The target is an OB-fold nucleic acid binding domain-containing protein from Actinomycetes, possibly a single domain of it. Its site spans strands, loops and a helical stretch, with an aromatic patch bordered by polar and charged side chains.

Target sequence: LYVSDHPLFGLEHVLSDKADAGISQLTGGDFGDGAVVTIGGIISGLQRKMTKQGHAWAIATVEDLAGSLECMFFPATYQLVSTQLVEDAVVFVKGRLDKREDVPRLVAMELMIPDLSNAGTNAPVVLTIPATRITPPMVSRLG

Starting minibinder, 84 residues: SAEEMAREIEEAVKDLEPDEAVGFDLSPFLGTGATIDLKFPGRRVVAYQDSPDTIYIMKRKRPPKDSKIRITIDKDGNITIENN

Predicted structure:
Amino acid sequence: LYVSDHPLFGLEHVLSDKADAGISQLTGGDFGDGAVVTIGGIISGLQRKMTKQGHAWAIATVEDLAGSLECMFFPATYQLVSTQLVEDAVVFVKGRLDKREDVPRLVAMELMIPDLSNAGTNAPVVLTIPATRITPPMVSRLG
Amino acid sequence: SAEEMAREIEEAVKDLEPDEAVGFDLSPFLGTGATIDLKFPGRRVVAYQDSPDTIYIMKRKRPPKDSKIRITIDKDGNITIENN
């Protein structure tokens, strides 16, 4: 059974399992400069670059449903993950937020490729709202 | 020396274009307690740590300002980067 009118529904569930927050929440006021976070999304753009010394590196744009974030993979990190860093890949990126300019970026530390082989075995999603408040950026507090 | 490294870094950064990066191996200074002070008049640059002994300095697209970067390498080998 295929649900073709919801291509991102299963992806949203997978993303919420490991991502700290949606990209728009990370670029907003909920997370400060230098915070170490994990984001999830699709690589919508990839710029392969060389340093002045000739070492390969990259800037990948990772996009979720609500926003996008440029992720810098400097040479040591890029060397570890370069074969997995391709356009249209669904990824998680762990890195440090850089908000020192007017457009936030992520300094990538790790790349993880989620296992999407179970996309056809969706568990029912039951959304339970606490009596007090929904706090989107504080997923770890739902305990 | 930390002063010689600072001059080498300042010279290597001079000709960066926006979003270009140049890397520096700080392994000779691990465990020394060294401080490396960098000045970049008229340039907006930022330093990032990529690995335990390597930093990258990148020119940013924002309007020019004077940038000062202090790199401290403590006795335990930790690198701390203060971007002004």

The target's Trp57, Met72, Phe74 and Val107 provide nonpolar surface, while its Lys52, Asp98, Glu101 and Arg105 supply charges. All structures and outcomes here are computed by structure prediction, and nothing is measured in a lab. Every replacement is in the binder, and each variant is built on and compared with the best design so far, called the reference.

## Variant 1

Q: What does Y56N, in the binder's fourth strand, do?

A: It ranks far lower. Binder Tyr56 rests against target Thr51, Phe74 and Pro75, and with asparagine no reliable complex is predicted. The small amide probably cannot cover the surface that the ring does.

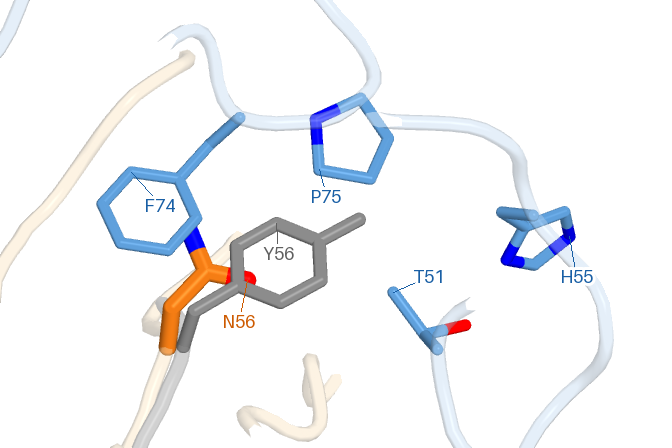
Y56N is overlaid on the reference pose, with the old side chain gray, the new one orange, and target Thr51, His55, Phe74 and Pro75 blue. Only one of the repeated predictions is pictured each time, with dashes for its possible hydrogen bonds; the text follows the consensus of the predictions, so the two can differ.

## Variant 2

Q: How does A21N+A47Y+R60H fare?

A: It is predicted to be very damaging. In the binder's loops, Ala21 touches target Trp57 and shares a backbone hydrogen bond with Lys52, while Arg60 pairs with target Asp98. Binder Ala47, in the third strand, grazes target Arg100. The variant cannot be placed confidently; crowding is possible, but no single replacement can be blamed.

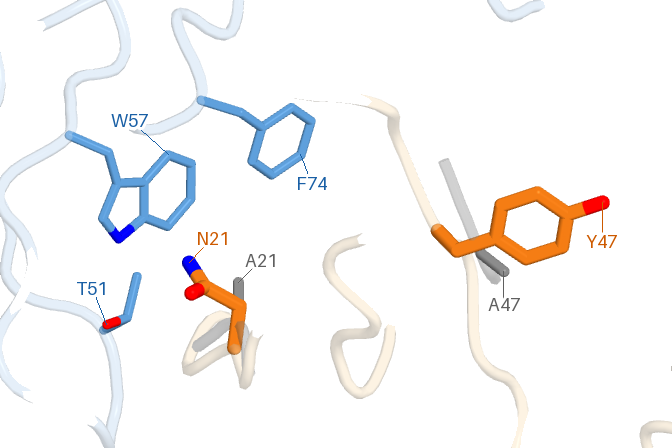
A47Y and A21N are overlaid on the reference pose with target Thr51, Trp57 and Phe74.

## Variant 3

Q: What follows from L16K+M58S+K61A?

A: It is computed to be strongly unfavorable, leaving the binder's position uncertain. Binder Leu16 lies against target Lys52, which might repel a lysine. Binder Met58, in the fourth strand, covers target Trp57 and Met72, probably beyond serine's reach. Binder Lys61 has no consistent partner. The three effects cannot be separated.

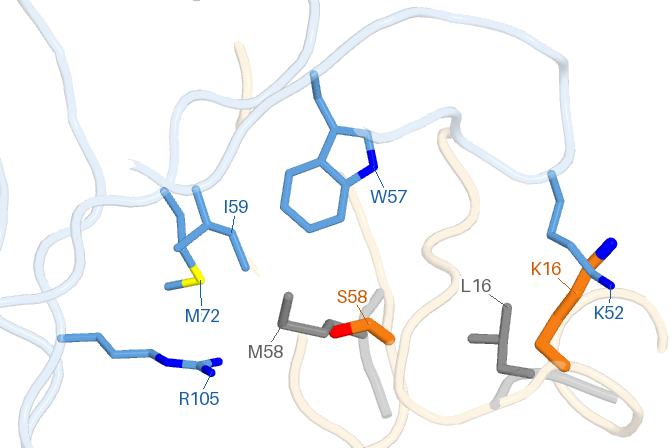
M58S and L16K appear on the reference pose with target Lys52, Trp57 and Met72.

## Variant 4

Q: Where does L16A+E20L+M58Q rank?

A: Far lower, with no dependable pose. It shortens binder Leu16 beside target Lys52, removes binder Glu20's salt bridge to that lysine, and puts a polar amide by target Trp57 and Met72. Any of these could contribute.

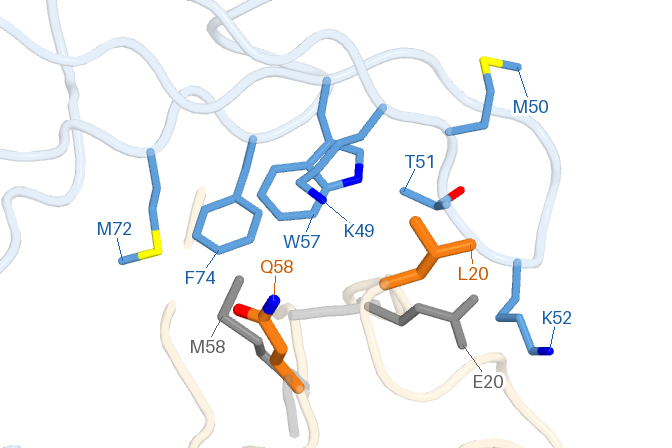
M58Q and E20L appear on the reference pose with target Lys52, Trp57 and Met72.

## Variant 5

Q: What is the effect of G23T, in the first strand?

A: It is predicted to diminish binding sharply. The backbone of binder Gly23 hydrogen-bonds to target Gln53, but no convincing complex emerges with threonine. A branched side chain may obstruct this close approach.

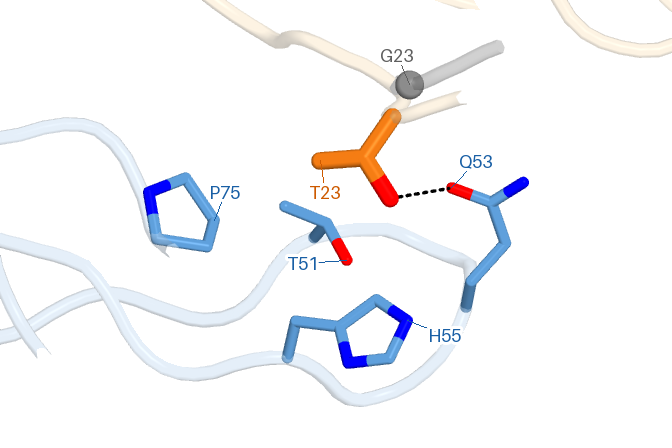
G23T is shown with target Thr51, Gln53, His55 and Pro75.

## Variant 6

Q: How does the loop replacement L16M compare?

A: It is predicted to be tolerated, ranking about level, so the reference stays. Methionine only brushes target Lys52, where leucine packs more fully, suggesting that snug contact here matters little.

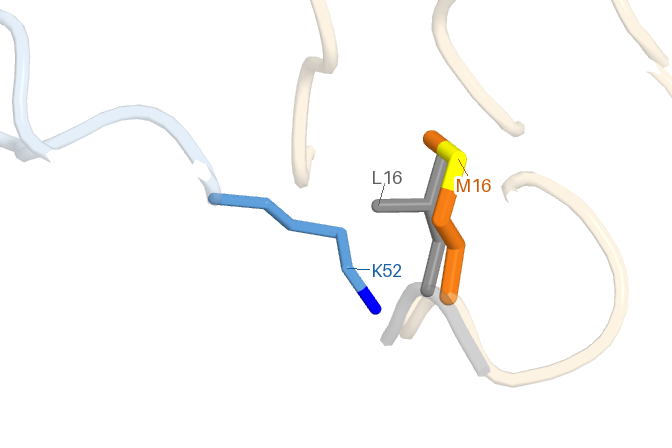
L16M is shown beside target Lys52.

## Variant 7

Q: What happens with D50R, in the third strand?

A: It ranks much lower. Binder Asp50 lies against target Phe74 and hydrogen-bonds to Thr77 and the Ala76 backbone in the target's helical stretch. Arginine yields no trustworthy pose, plausibly because a long, positive donor cannot substitute for a short acceptor.

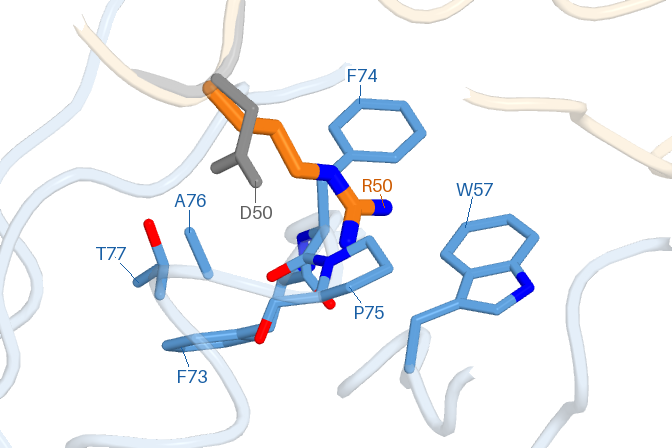
D50R is overlaid on the reference pose near target Phe74, Ala76 and Thr77.

## Variant 8

Q: What does A21L+D50H+Y56H do?

A: It is computed to be highly unfavorable, and the binder finds no clear placement. Binder Ala21 normally meets target Trp57, while binder Asp50 and Tyr56 both meet target Phe74. The fit around these rings probably suffers, though each replacement's share is unknown.

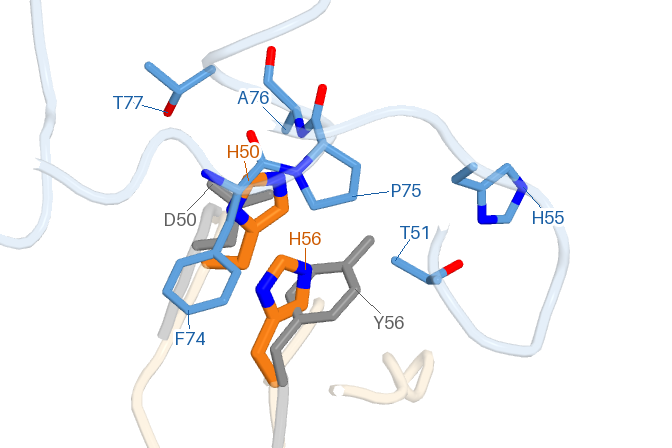
D50H and Y56H appear on the reference pose with target Phe74, Pro75, Ala76 and Thr77.

## Variant 9

Q: How does the loop replacement A21P fare?

A: It ranks higher and becomes the reference. Binder Pro21 keeps the backbone hydrogen bond to target Lys52 and the contact with Trp57, and also reaches target Phe74. Its ring may fill space against the aromatic patch while stiffening the loop.

Elsewhere, binder Glu20 gains packing against target Lys52, binder Met58 meets target Phe74, and binder Asn83 hydrogen-bonds to target Arg100. Binder Arg62 loses its packing against target Asp102.

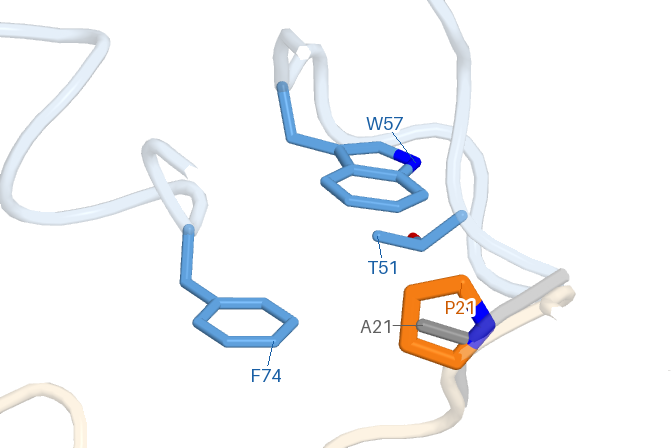
A21P is shown with target Thr51, Trp57 and Phe74.

## Variant 10

Q: What about E20H, in the same loop?

A: It is predicted to be severely damaging. Binder Glu20 lies along target Lys52, and histidine leaves the complex unresolved. Losing a negative charge beside that lysine is a likely cause.

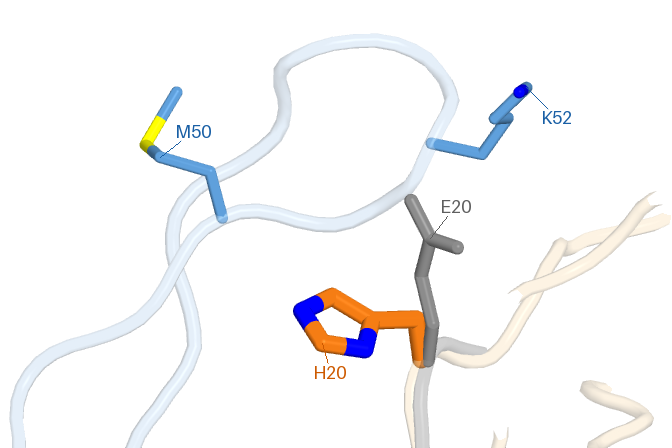
E20H is overlaid on the reference pose near target Met50 and Lys52.

## Variant 11

Q: Where does D50P rank?

A: Far lower, without a credible pose. Proline lacks the carboxylate that suits binder Asp50 to hydrogen bonding at target Ala76 and Thr77, and it may also distort the binder's strand.

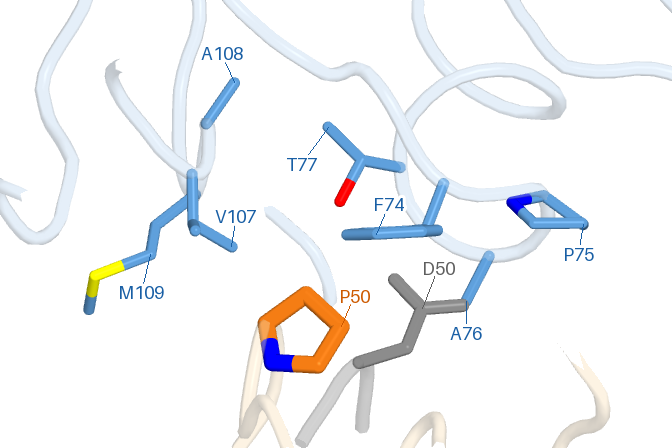
D50P is shown with target Phe74, Ala76 and Thr77.

## Variant 12

Q: What results from D15L+E20K+P21A?

A: It is predicted to diminish binding greatly, and no reliable arrangement emerges. Binder Asp15 has no regular partner, but E20K puts a positive charge by target Lys52, and P21A removes the ring that reaches target Phe74. Repulsion and lost packing may combine, although neither is isolated here.

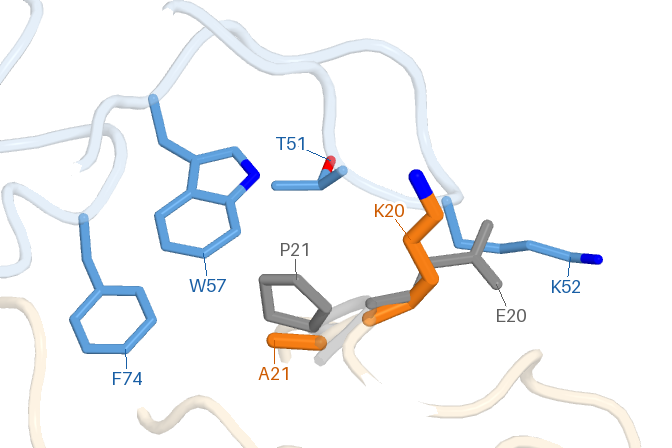
P21A and E20K appear on the reference pose with target Lys52, Trp57 and Phe74.

## Variant 13

Q: How does Y56Q compare?

A: It ranks much lower and cannot be positioned with confidence. Although longer than asparagine, glutamine apparently also fails to replace the binder's broad ring against target Thr51, Phe74 and Pro75.

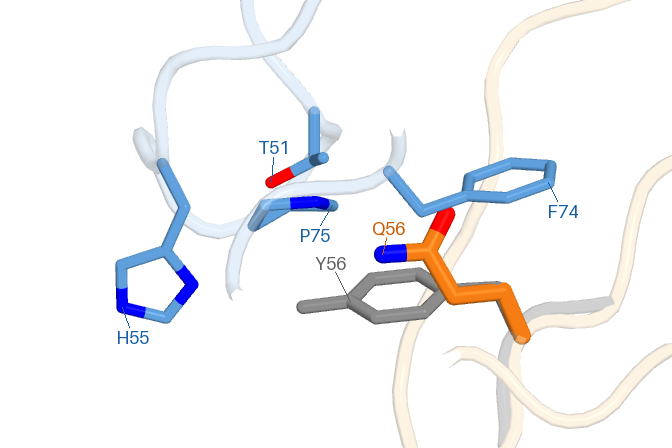
Y56Q is overlaid on the reference pose near target Thr51, Phe74 and Pro75.

## Variant 14

Q: What does Y48R, in the third strand, do?

A: It is computed to be very unfavorable. Binder Tyr48 nestles against target Met72, Phe74 and Val107 and hydrogen-bonds to target Asp98. Arginine gives no dependable complex, probably because its charge suits this largely nonpolar surface poorly.

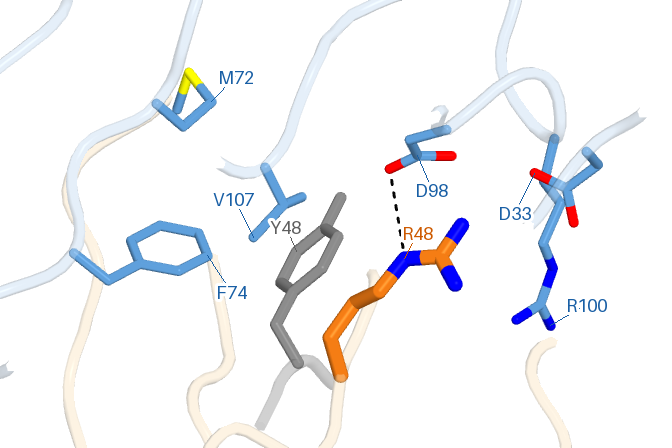
Y48R is shown with target Met72, Phe74, Asp98 and Val107.

## Variant 15

Q: What is the effect of the loop replacement P63L?

A: It is predicted to be advantageous and is carried forward in the new reference. Neither proline nor leucine touches the target consistently, so the contacts do not explain the gain.

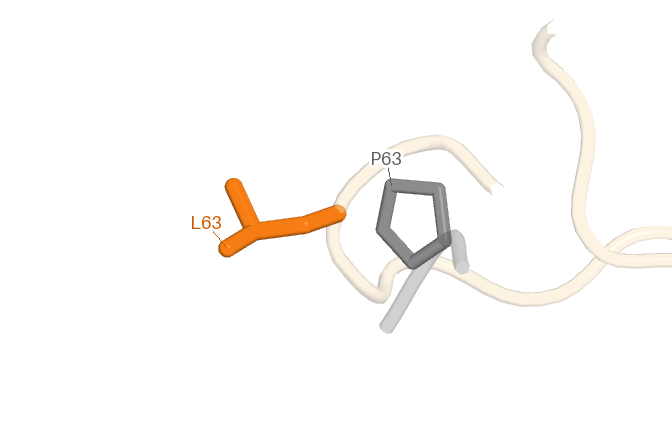
P63L is shown with no target residue near enough to draw.

## Variant 16

Q: How does K14E+V46N+R60E fare?

A: It is predicted to boost binding and becomes the reference. Binder Arg60 forms salt bridges with target Asp98 and Glu101 but sits near the target's positive Arg105. Glutamate pairs with Arg105 instead, while lying near like-charged Glu101. In the third strand, binder Val46 only grazes target Arg100, whereas asparagine packs against it and hydrogen-bonds to target Glu101. Binder position 14, in the first helix, makes no lasting contact either way.

Binder Tyr48 also gains a hydrogen bond to target Arg105, and binder Met58 gains packing against target Trp57. Better polar matching may explain the result, but the credit belongs to the set.

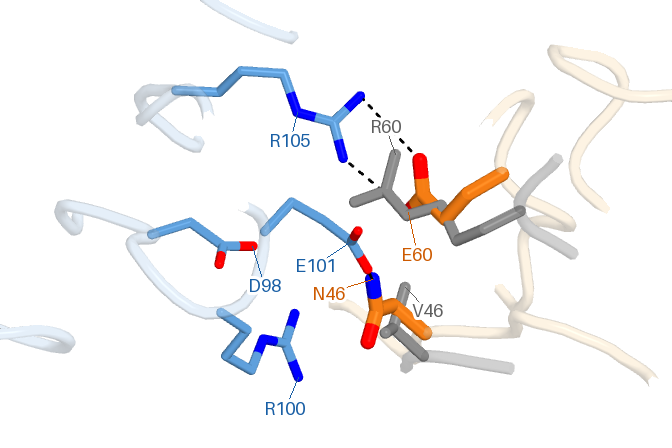
R60E and V46N are shown with target Asp98, Arg100, Glu101 and Arg105.

## Variant 17

Q: What happens with D50L?

A: It ranks lower, so the reference stays. Leucine touches target Met109, but the hydrogen bonds to target Ala76 and Thr77 disappear and the binder shifts. Binder Glu20 and Tyr48 gain contacts, while binder Leu16, Pro21 and Val22 lose theirs with target Lys52. Aspartate's hydrogen bonds therefore seem to help align the whole interface.

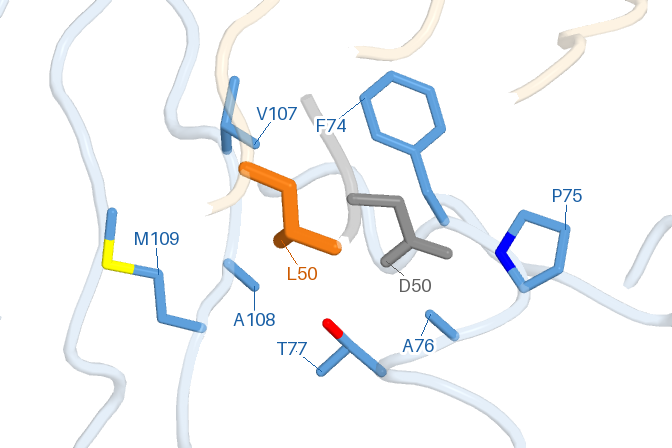
D50L is shown with target Phe74, Ala76, Thr77 and Met109.

## What the target wants

The best design overall carries K14E+A21P+V46N+R60E+P63L. It ranks far above the start, and its interface is predicted with confidence.

Final sequence: SAEEMAREIEEAVEDLEPDEPVGFDLSPFLGTGATIDLKFPGRRVNAYQDSPDTIYIMKEKRLPKDSKIRITIDKDGNITIENN

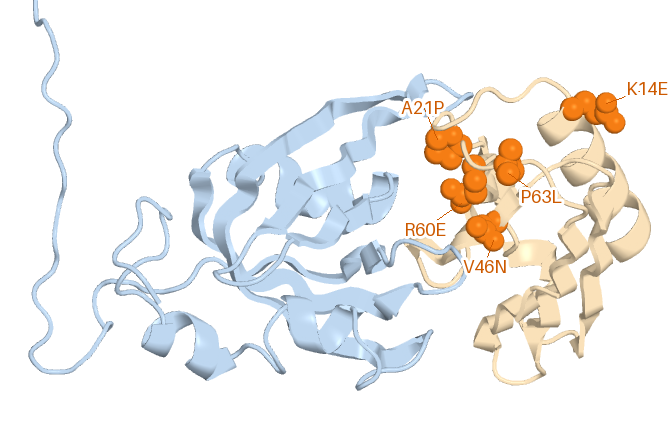
The final complex shows the target in pale blue, the binder in pale orange, and side chains that differ from the start as orange spheres.

The predictions favor a binder that surrounds target Phe74 with aromatic rings at positions 48 and 56 and proline at 21, plus aspartate at 50 to hydrogen-bond with target Ala76 and Thr77. Binder Met58 covers target Trp57, though it is never replaced alone.

At the edges, they favor binder Glu20 beside target Lys52 and binder Gly23 beside target Gln53. Binder Asn46 and Glu60 suit the target's Arg100, Glu101 and Arg105, with support only as a set that includes binder Glu14. Leucine is favored at binder position 63 for unclear reasons, and position 16 accepts leucine or methionine.

In the binder, the predictions argue against amides at 56, arginine at 48, threonine at 23, histidine at 20, and arginine, proline or leucine at 50.